# Side-chain replacements in a nanobody designed against ApaG

The target was ApaG from Deinococcales, annotated as a Co2+/Mg2+ efflux protein; the sequence used may represent a single domain.

Target sequence: MPEDFEITVHTQYLPERSSENHFVFVYFIRIENRGQETAQLLERHWLINDGEGRSMEVHGAGVVGEQPRFAPGGVFEYNSSVAVNSTPGVMRGTYTFALEGGERFEVLIPPFALRLPENLRELN

Starting nanobody: QVQLQESGGGLVQAGGSLRLSCAVSGSNFRKMIVGWYRQAPGKQREFVASILSADSTIYRDSVKGRFTISRDNAKNTVYLQMNSLKPEDTAVYYCNAFVPVDPSSFVPEQYWGQGTQVTVSS

Predicted structure:
Amino acid sequence: MPEDFEITVHTQYLPERSSENHFVFVYFIRIENRGQETAQLLERHWLINDGEGRSMEVHGAGVVGEQPRFAPGGVFEYNSSVAVNSTPGVMRGTYTFALEGGERFEVLIPPFALRLPENLRELN
Amino acid sequence: QVQLQESGGGLVQAGGSLRLSCAVSGSNFRKMIVGWYRQAPGKQREFVASILSADSTIYRDSVKGRFTISRDNAKNTVYLQMNSLKPEDTAVYYCNAFVPVDPSSFVPEQYWGQGTQVTVSS
Repeated sequence: MPEDFEITVHTQYLPERSSENHFVFVYFIRIENRGQETAQLLERHWLINDGEGRSMEVHGAGVVGEQPRFAPGGVFEYNSSVAVNSTPGVMRGTYTFALEGGERFEVLIPPFALRLPENLRELN
Repeated sequence: QVQLQESGGGLVQAGGSLRLSCAVSGSNFRKMIVGWYRQAPGKQREFVASILSADSTIYRDSVKGRFTISRDNAKNTVYLQMNSLKPEDTAVYYCNAFVPVDPSSFVPEQYWGQGTQVTVSS
């Protein structure tokens, strides 16, 4: 069930792949099933806003080409990337899961910032 | 068009070492983020390590201090040096690669190798 899933996100800015008006981040996600029911991750849905409020949307099956199954206590970790034209941005979304009996539910992904590290934010 | 080929797996005693290689062909290797996942029998694939840049790596907690990921741009190859191996490290190890996307492309193209077996005996 939605409240049984813990989702943790960490981001890292990649300056060597970024340029003026093109900011690339890698995000690392950990998903843990703290509940008592097995569920399979079927779909992801991302909403991405840049520093000027422009929106981008992603829908897709699974994550990193996988639809992992989460037994009780199961964990899946992965990394992927995103780019925005202005910072700070924000990324949010949902994962759609299915129980073994076929019932579907969504789990909210905690919103996370796409922000330059402190040493780069004071470029005068 | 992008192909990943793992090698270096095998049978090793607990406490031993192996070095896995992931050779990348076809595309722009220097722009790729390359990492390793593993899958034990009856379990789902799990993250092991990733190299984000020359100075930035990420490891699964259970392998920190034992495994080291590195890359050789001249050979288009990523390595996973695995030391102090334990029976629980037994799995098929898969190389994963992707190019960080720009804002006009919302889904990174992910590439997977065929895997290399690592077996750690007690």

The site consisted mainly of β-strands, including target V26, F28 and the polar run N79, S80 and S81, bordered by loops and by helical E16 and R17. Both chains are numbered sequentially, without an antibody numbering scheme. All structures and changes in binding came from calculation, not experiment. Each step modified the baseline, the best design up to that point.

Step 1. R30N+I33L altered CDR1, where R30 hydrogen-bonded through its backbone to target R17 and I33 grazed target L14, V26 and N79. Computed binding fell sharply, and the starting design remained the baseline. No reliable binding mode emerged. Asparagine retains the backbone groups and leucine is as large as isoleucine, so altered loop shape was one possible cause.

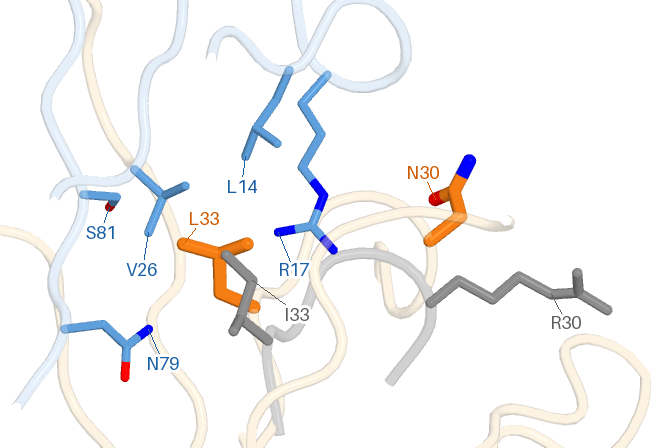
I33L+R30N near target L14, R17, V26 and N79, with old side chains gray, new ones orange and target residues blue. Here and below, any dashes link polar atoms that lie close in one sampled model; the text goes by what most predictions agree on, which may be fewer bonds.

Step 2. I58D+F106Y replaced a CDR2 residue packed against target F28 and a CDR3 residue lightly touching target E57 and V58. The calculation strongly disfavored the pair, which was dropped. The variant's position was uncertain. A carboxylate is a poor partner for a phenyl ring, although the tyrosine may also have contributed.

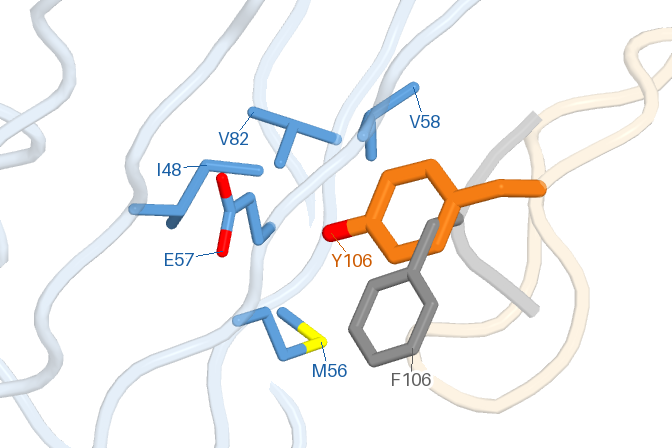
F106Y beside target M56, E57 and V58.

Step 3. L52S+P100R changed CDR2 L52, which lay against target Q12 and V26 and made a backbone hydrogen bond to R17, and CDR3 P100, which rested on target R17 and V24. The modelled interaction became much weaker, and the baseline stood. No dependable pose was found. Serine offers less nonpolar surface, and arginine might repel target R17, but the effects were not separated.

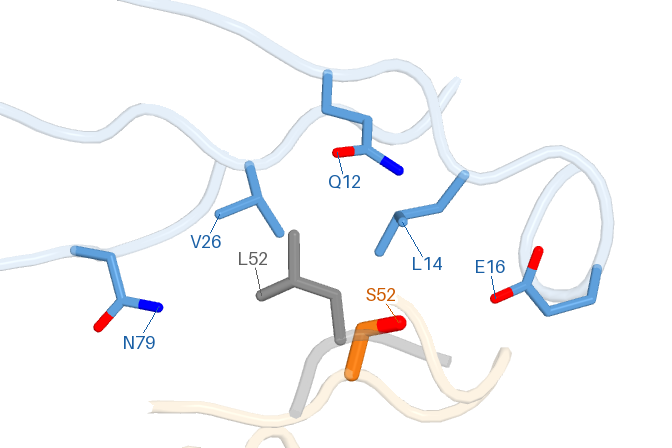
L52S superimposed on the baseline pose, near target Q12, L14 and V26.

Step 4. In S56G+F98W, the original CDR2 serine hydrogen-bonded to target Q12, and the CDR3 phenylalanine covered target N79 and S80. This variant was far inferior by the score and was discarded. Its placement was unresolved. Glycine lacks the bonding hydroxyl, and tryptophan may have crowded the polar strand.

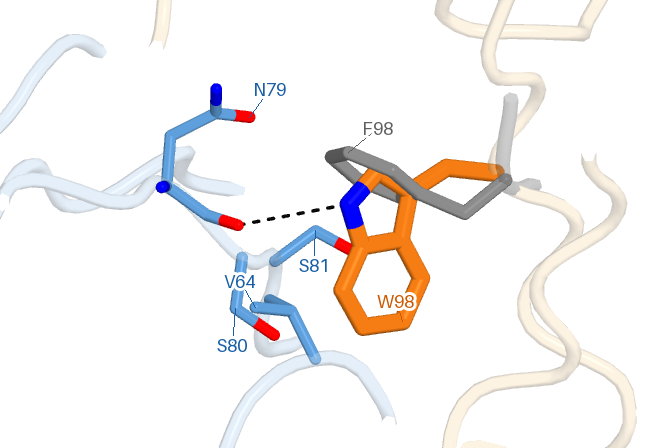
F98W near target V64, N79, S80 and S81.

Step 5. P100N+V107I replaced the proline lying on target R17 and V24, together with a CDR3 valine that brushed target R44. Predicted binding dropped steeply, so neither replacement was kept. With no trustworthy pose to inspect, loss of proline's backbone restraint was only a tentative explanation.

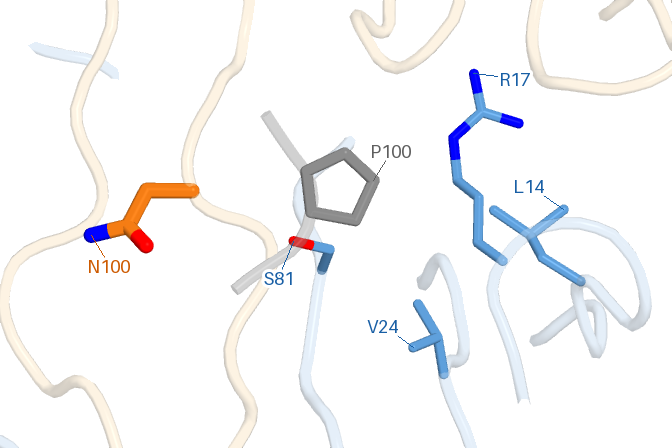
P100N overlaid on the baseline pose, beside target L14, R17, V24 and S81.

Step 6. I33Y+Q110V enlarged the CDR1 residue skimming target L14, V26 and N79 and shortened a CDR3 glutamine packed on target V64. The pair was heavily disfavored by the calculation and set aside. The complex could not be modelled with confidence. Position 33 may depend on isoleucine's shape, or valine may lack glutamine's reach.

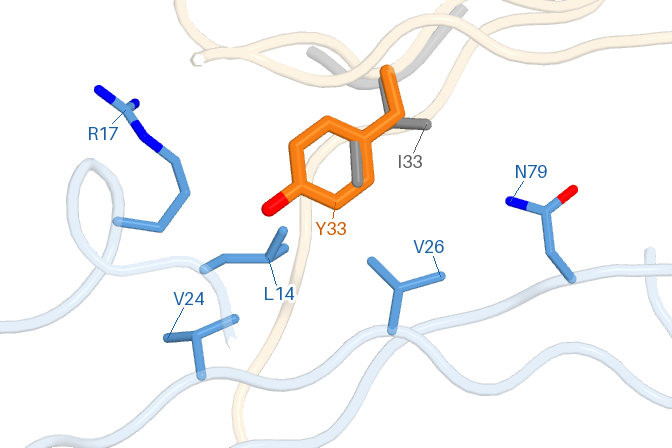
I33Y among target L14, R17, V24, V26 and N79.

Step 7. V101H+P108Y introduced two aromatic rings into CDR3, where V101 formed a backbone hydrogen bond to target S81 and P108 made marginal contact with target S80. A much weaker modelled interaction resulted, leaving the baseline unchanged. The binding mode was indeterminate. Added bulk or the missing proline could have displaced the loop from the strand.

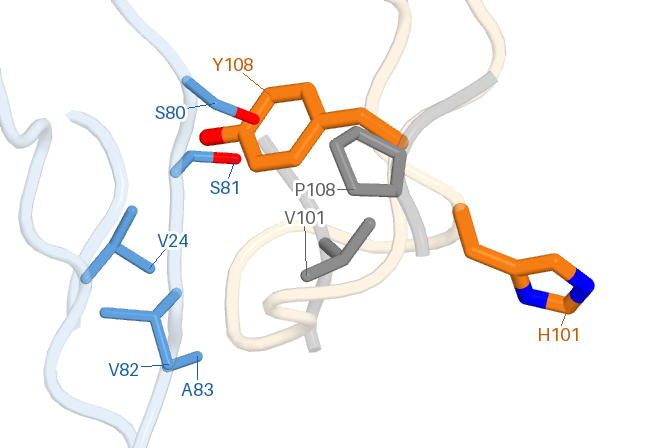
V101H+P108Y placed on the baseline pose, along target S80, S81, V82 and A83.

Step 8. I58V alone shortened by one carbon the side chain resting on target F28. Computed binding went down substantially, and isoleucine was retained. The variant had no well-defined pose. Since valine is also nonpolar and β-branched, the result suggested a need for a precise fit against the ring.

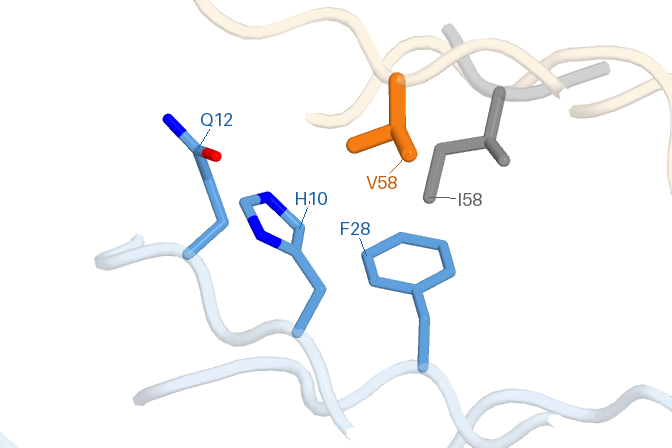
I58V near target H10, Q12 and F28.

Step 9. L52F placed a ring where leucine had packed against target Q12 and V26. By the score it was markedly inferior, and it was not adopted. No convincing complex was obtained. Phenylalanine preserves hydrophobicity, so side-chain shape probably mattered here.

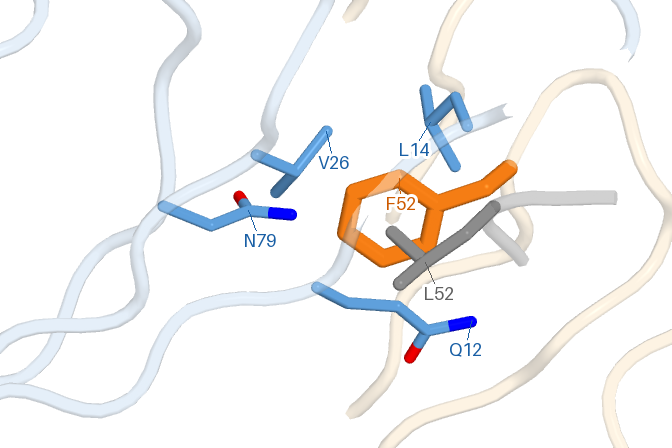
L52F superimposed on the baseline pose, near target Q12, L14, V26 and N79.

Step 10. P100M substituted a flexible nonpolar side chain for the proline on target R17 and V24. The modelled interaction weakened greatly, and proline stayed. The pose was again unreliable. Charged, polar and nonpolar replacements had now all fared poorly here, consistent with proline shaping CDR3, although only methionine was tested alone.

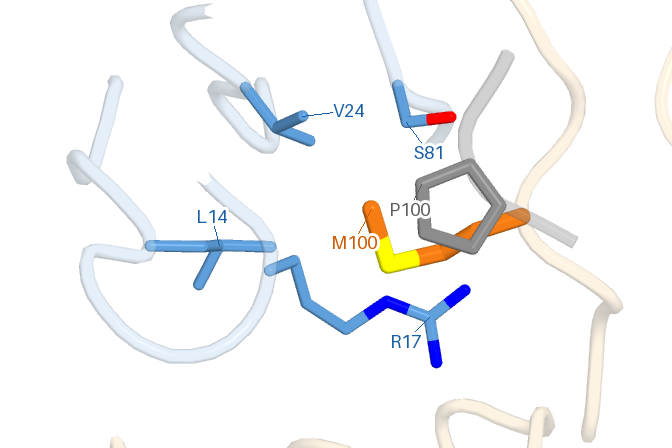
P100M beside target L14, R17, V24 and S81.

Step 11. S53K lengthened a CDR2 residue that made only glancing contact with target E16. The calculation disfavored it, and the baseline was kept. K53 nevertheless formed a salt bridge with E16, and binder V107 gained packing on target V58. These contacts did not explain the decline, though the cost of desolvating and ordering a lysine can offset a salt bridge.

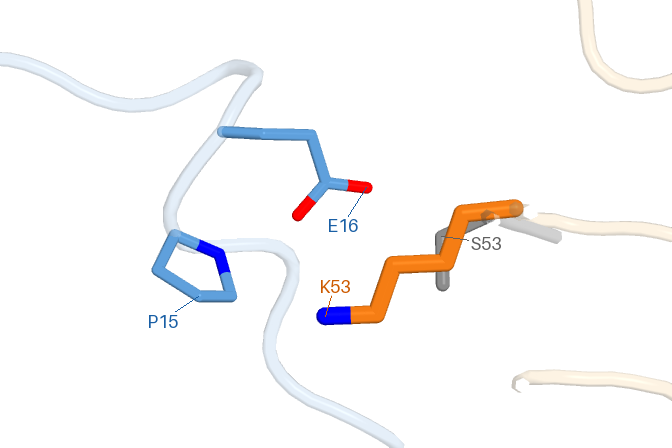
S53K next to target P15 and E16.

Step 12. F98N exchanged the ring covering target N79 and S80 for a small amide. Computed binding went up, and this variant became the baseline. N98 hydrogen-bonded to target N79 and S81 while still packing on S80, probably suiting this polar strand better than an aromatic group. Elsewhere, binder I33 and P100 gained packing on target L14 and V82, respectively, and binder E109 formed a salt bridge with target R44. Losses included the salt bridge from binder R60 to target E77 and the backbone bond from binder K31 to target R17.

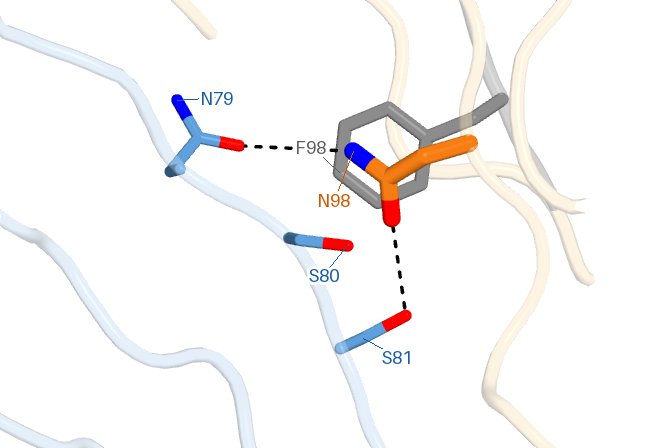
F98N against target N79, S80 and S81.

Step 13. R30Y+L52D was applied to this baseline, in which R30 scarcely reached target R17, while L52 packed on target L14, V26 and F28 and kept its backbone bond to R17. The pair was far inferior by the score and was abandoned. No credible pose remained. Aspartate would be costly to bury on that nonpolar patch, but a contribution from Y30 could not be excluded.

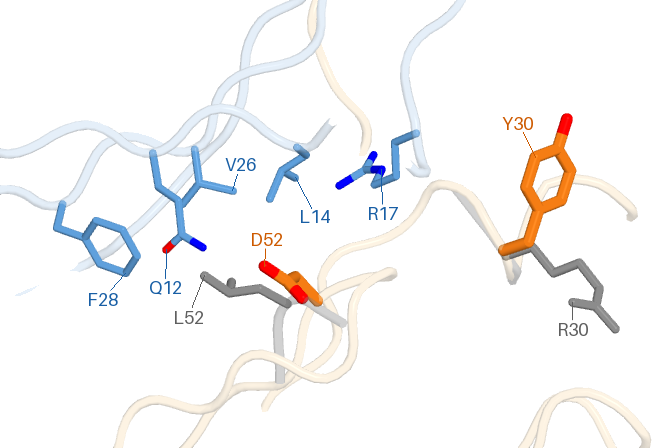
L52D+R30Y near target L14, R17, V26 and F28.

Step 14. L52I+I58L swapped isomers at two CDR2 positions, the first contacting target L14, R17, V26 and F28, the second F28. Predicted binding declined sharply, and the F98N baseline held. Both new residues kept the same partners, and binder K31 regained its backbone bond to target R17. The contacts thus left the loss unexplained; altered branching may have worsened the fit.

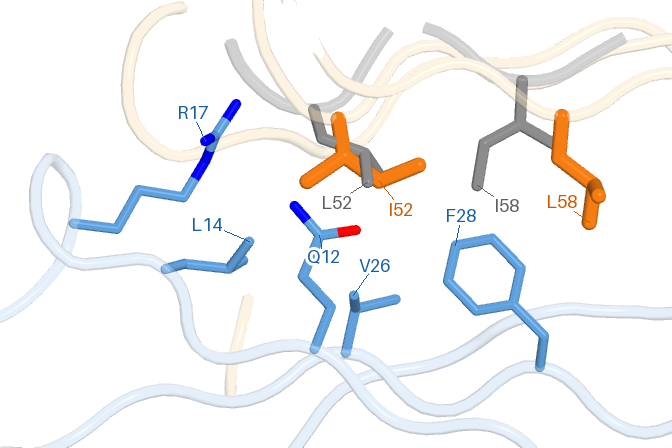
L52I+I58L facing target L14, R17, V26 and F28.

Step 15. V99G+S104G removed two CDR3 side chains: V99 lightly touched target S81, and S104 had no persistent target contact. The modelled interaction grew stronger, and both replacements were carried forward. G99 only grazed target R17 and S81, and G104 still had no steady partner. However, binder V101 gained a backbone bond to target H22 and packing on A83, and binder K31 recovered its bond to target R17. Binder I33 lost packing on target L14, as did binder P100 on target V24 and S81. Glycine's flexibility may have let the loop settle differently, though neither replacement was isolated.

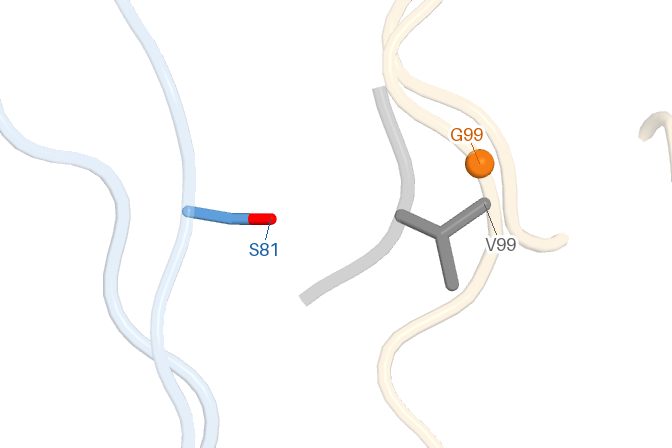
V99G beside target S81.

The best design carried F98N+V99G+S104G. It was far superior to the start by the score, and its interface was predicted with confidence.

Final nanobody: QVQLQESGGGLVQAGGSLRLSCAVSGSNFRKMIVGWYRQAPGKQREFVASILSADSTIYRDSVKGRFTISRDNAKNTVYLQMNSLKPEDTAVYYCNANGPVDPGSFVPEQYWGQGTQVTVSS

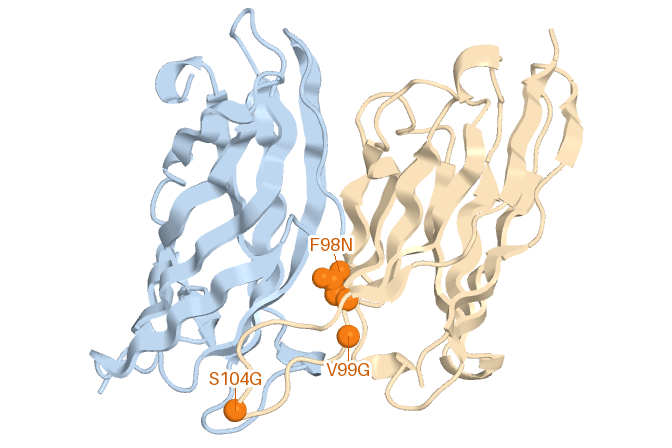
The final complex, with the target pale blue, the binder pale orange and side chains differing from the start as orange spheres.

Overall, the predictions favored closely fitted aliphatic side chains on the target's nonpolar patch: binder L52 on V26 and F28, binder I58 on F28, and binder I33 on V26 and R17. The polar strand suited small hydrogen-bonding groups, with binder S50 bonded to target N79 and binder N98, in the final model, to target S80. In CDR3, the calculations favored keeping P100 and introducing the glycine pair at 99 and 104, while V101, F106 and V107 covered target A83, M56 and V58, respectively. Framework Q44, R45, F47 and W112 supplied further contacts with target V64, E66, P68, R69 and E77, including a salt bridge from R45 to E66, but were never varied. The predictions argued against even conservative changes at binder positions 52 and 58, aromatic bulk at 98, replacing P100, and adding a lysine at 53 to pair with target E16.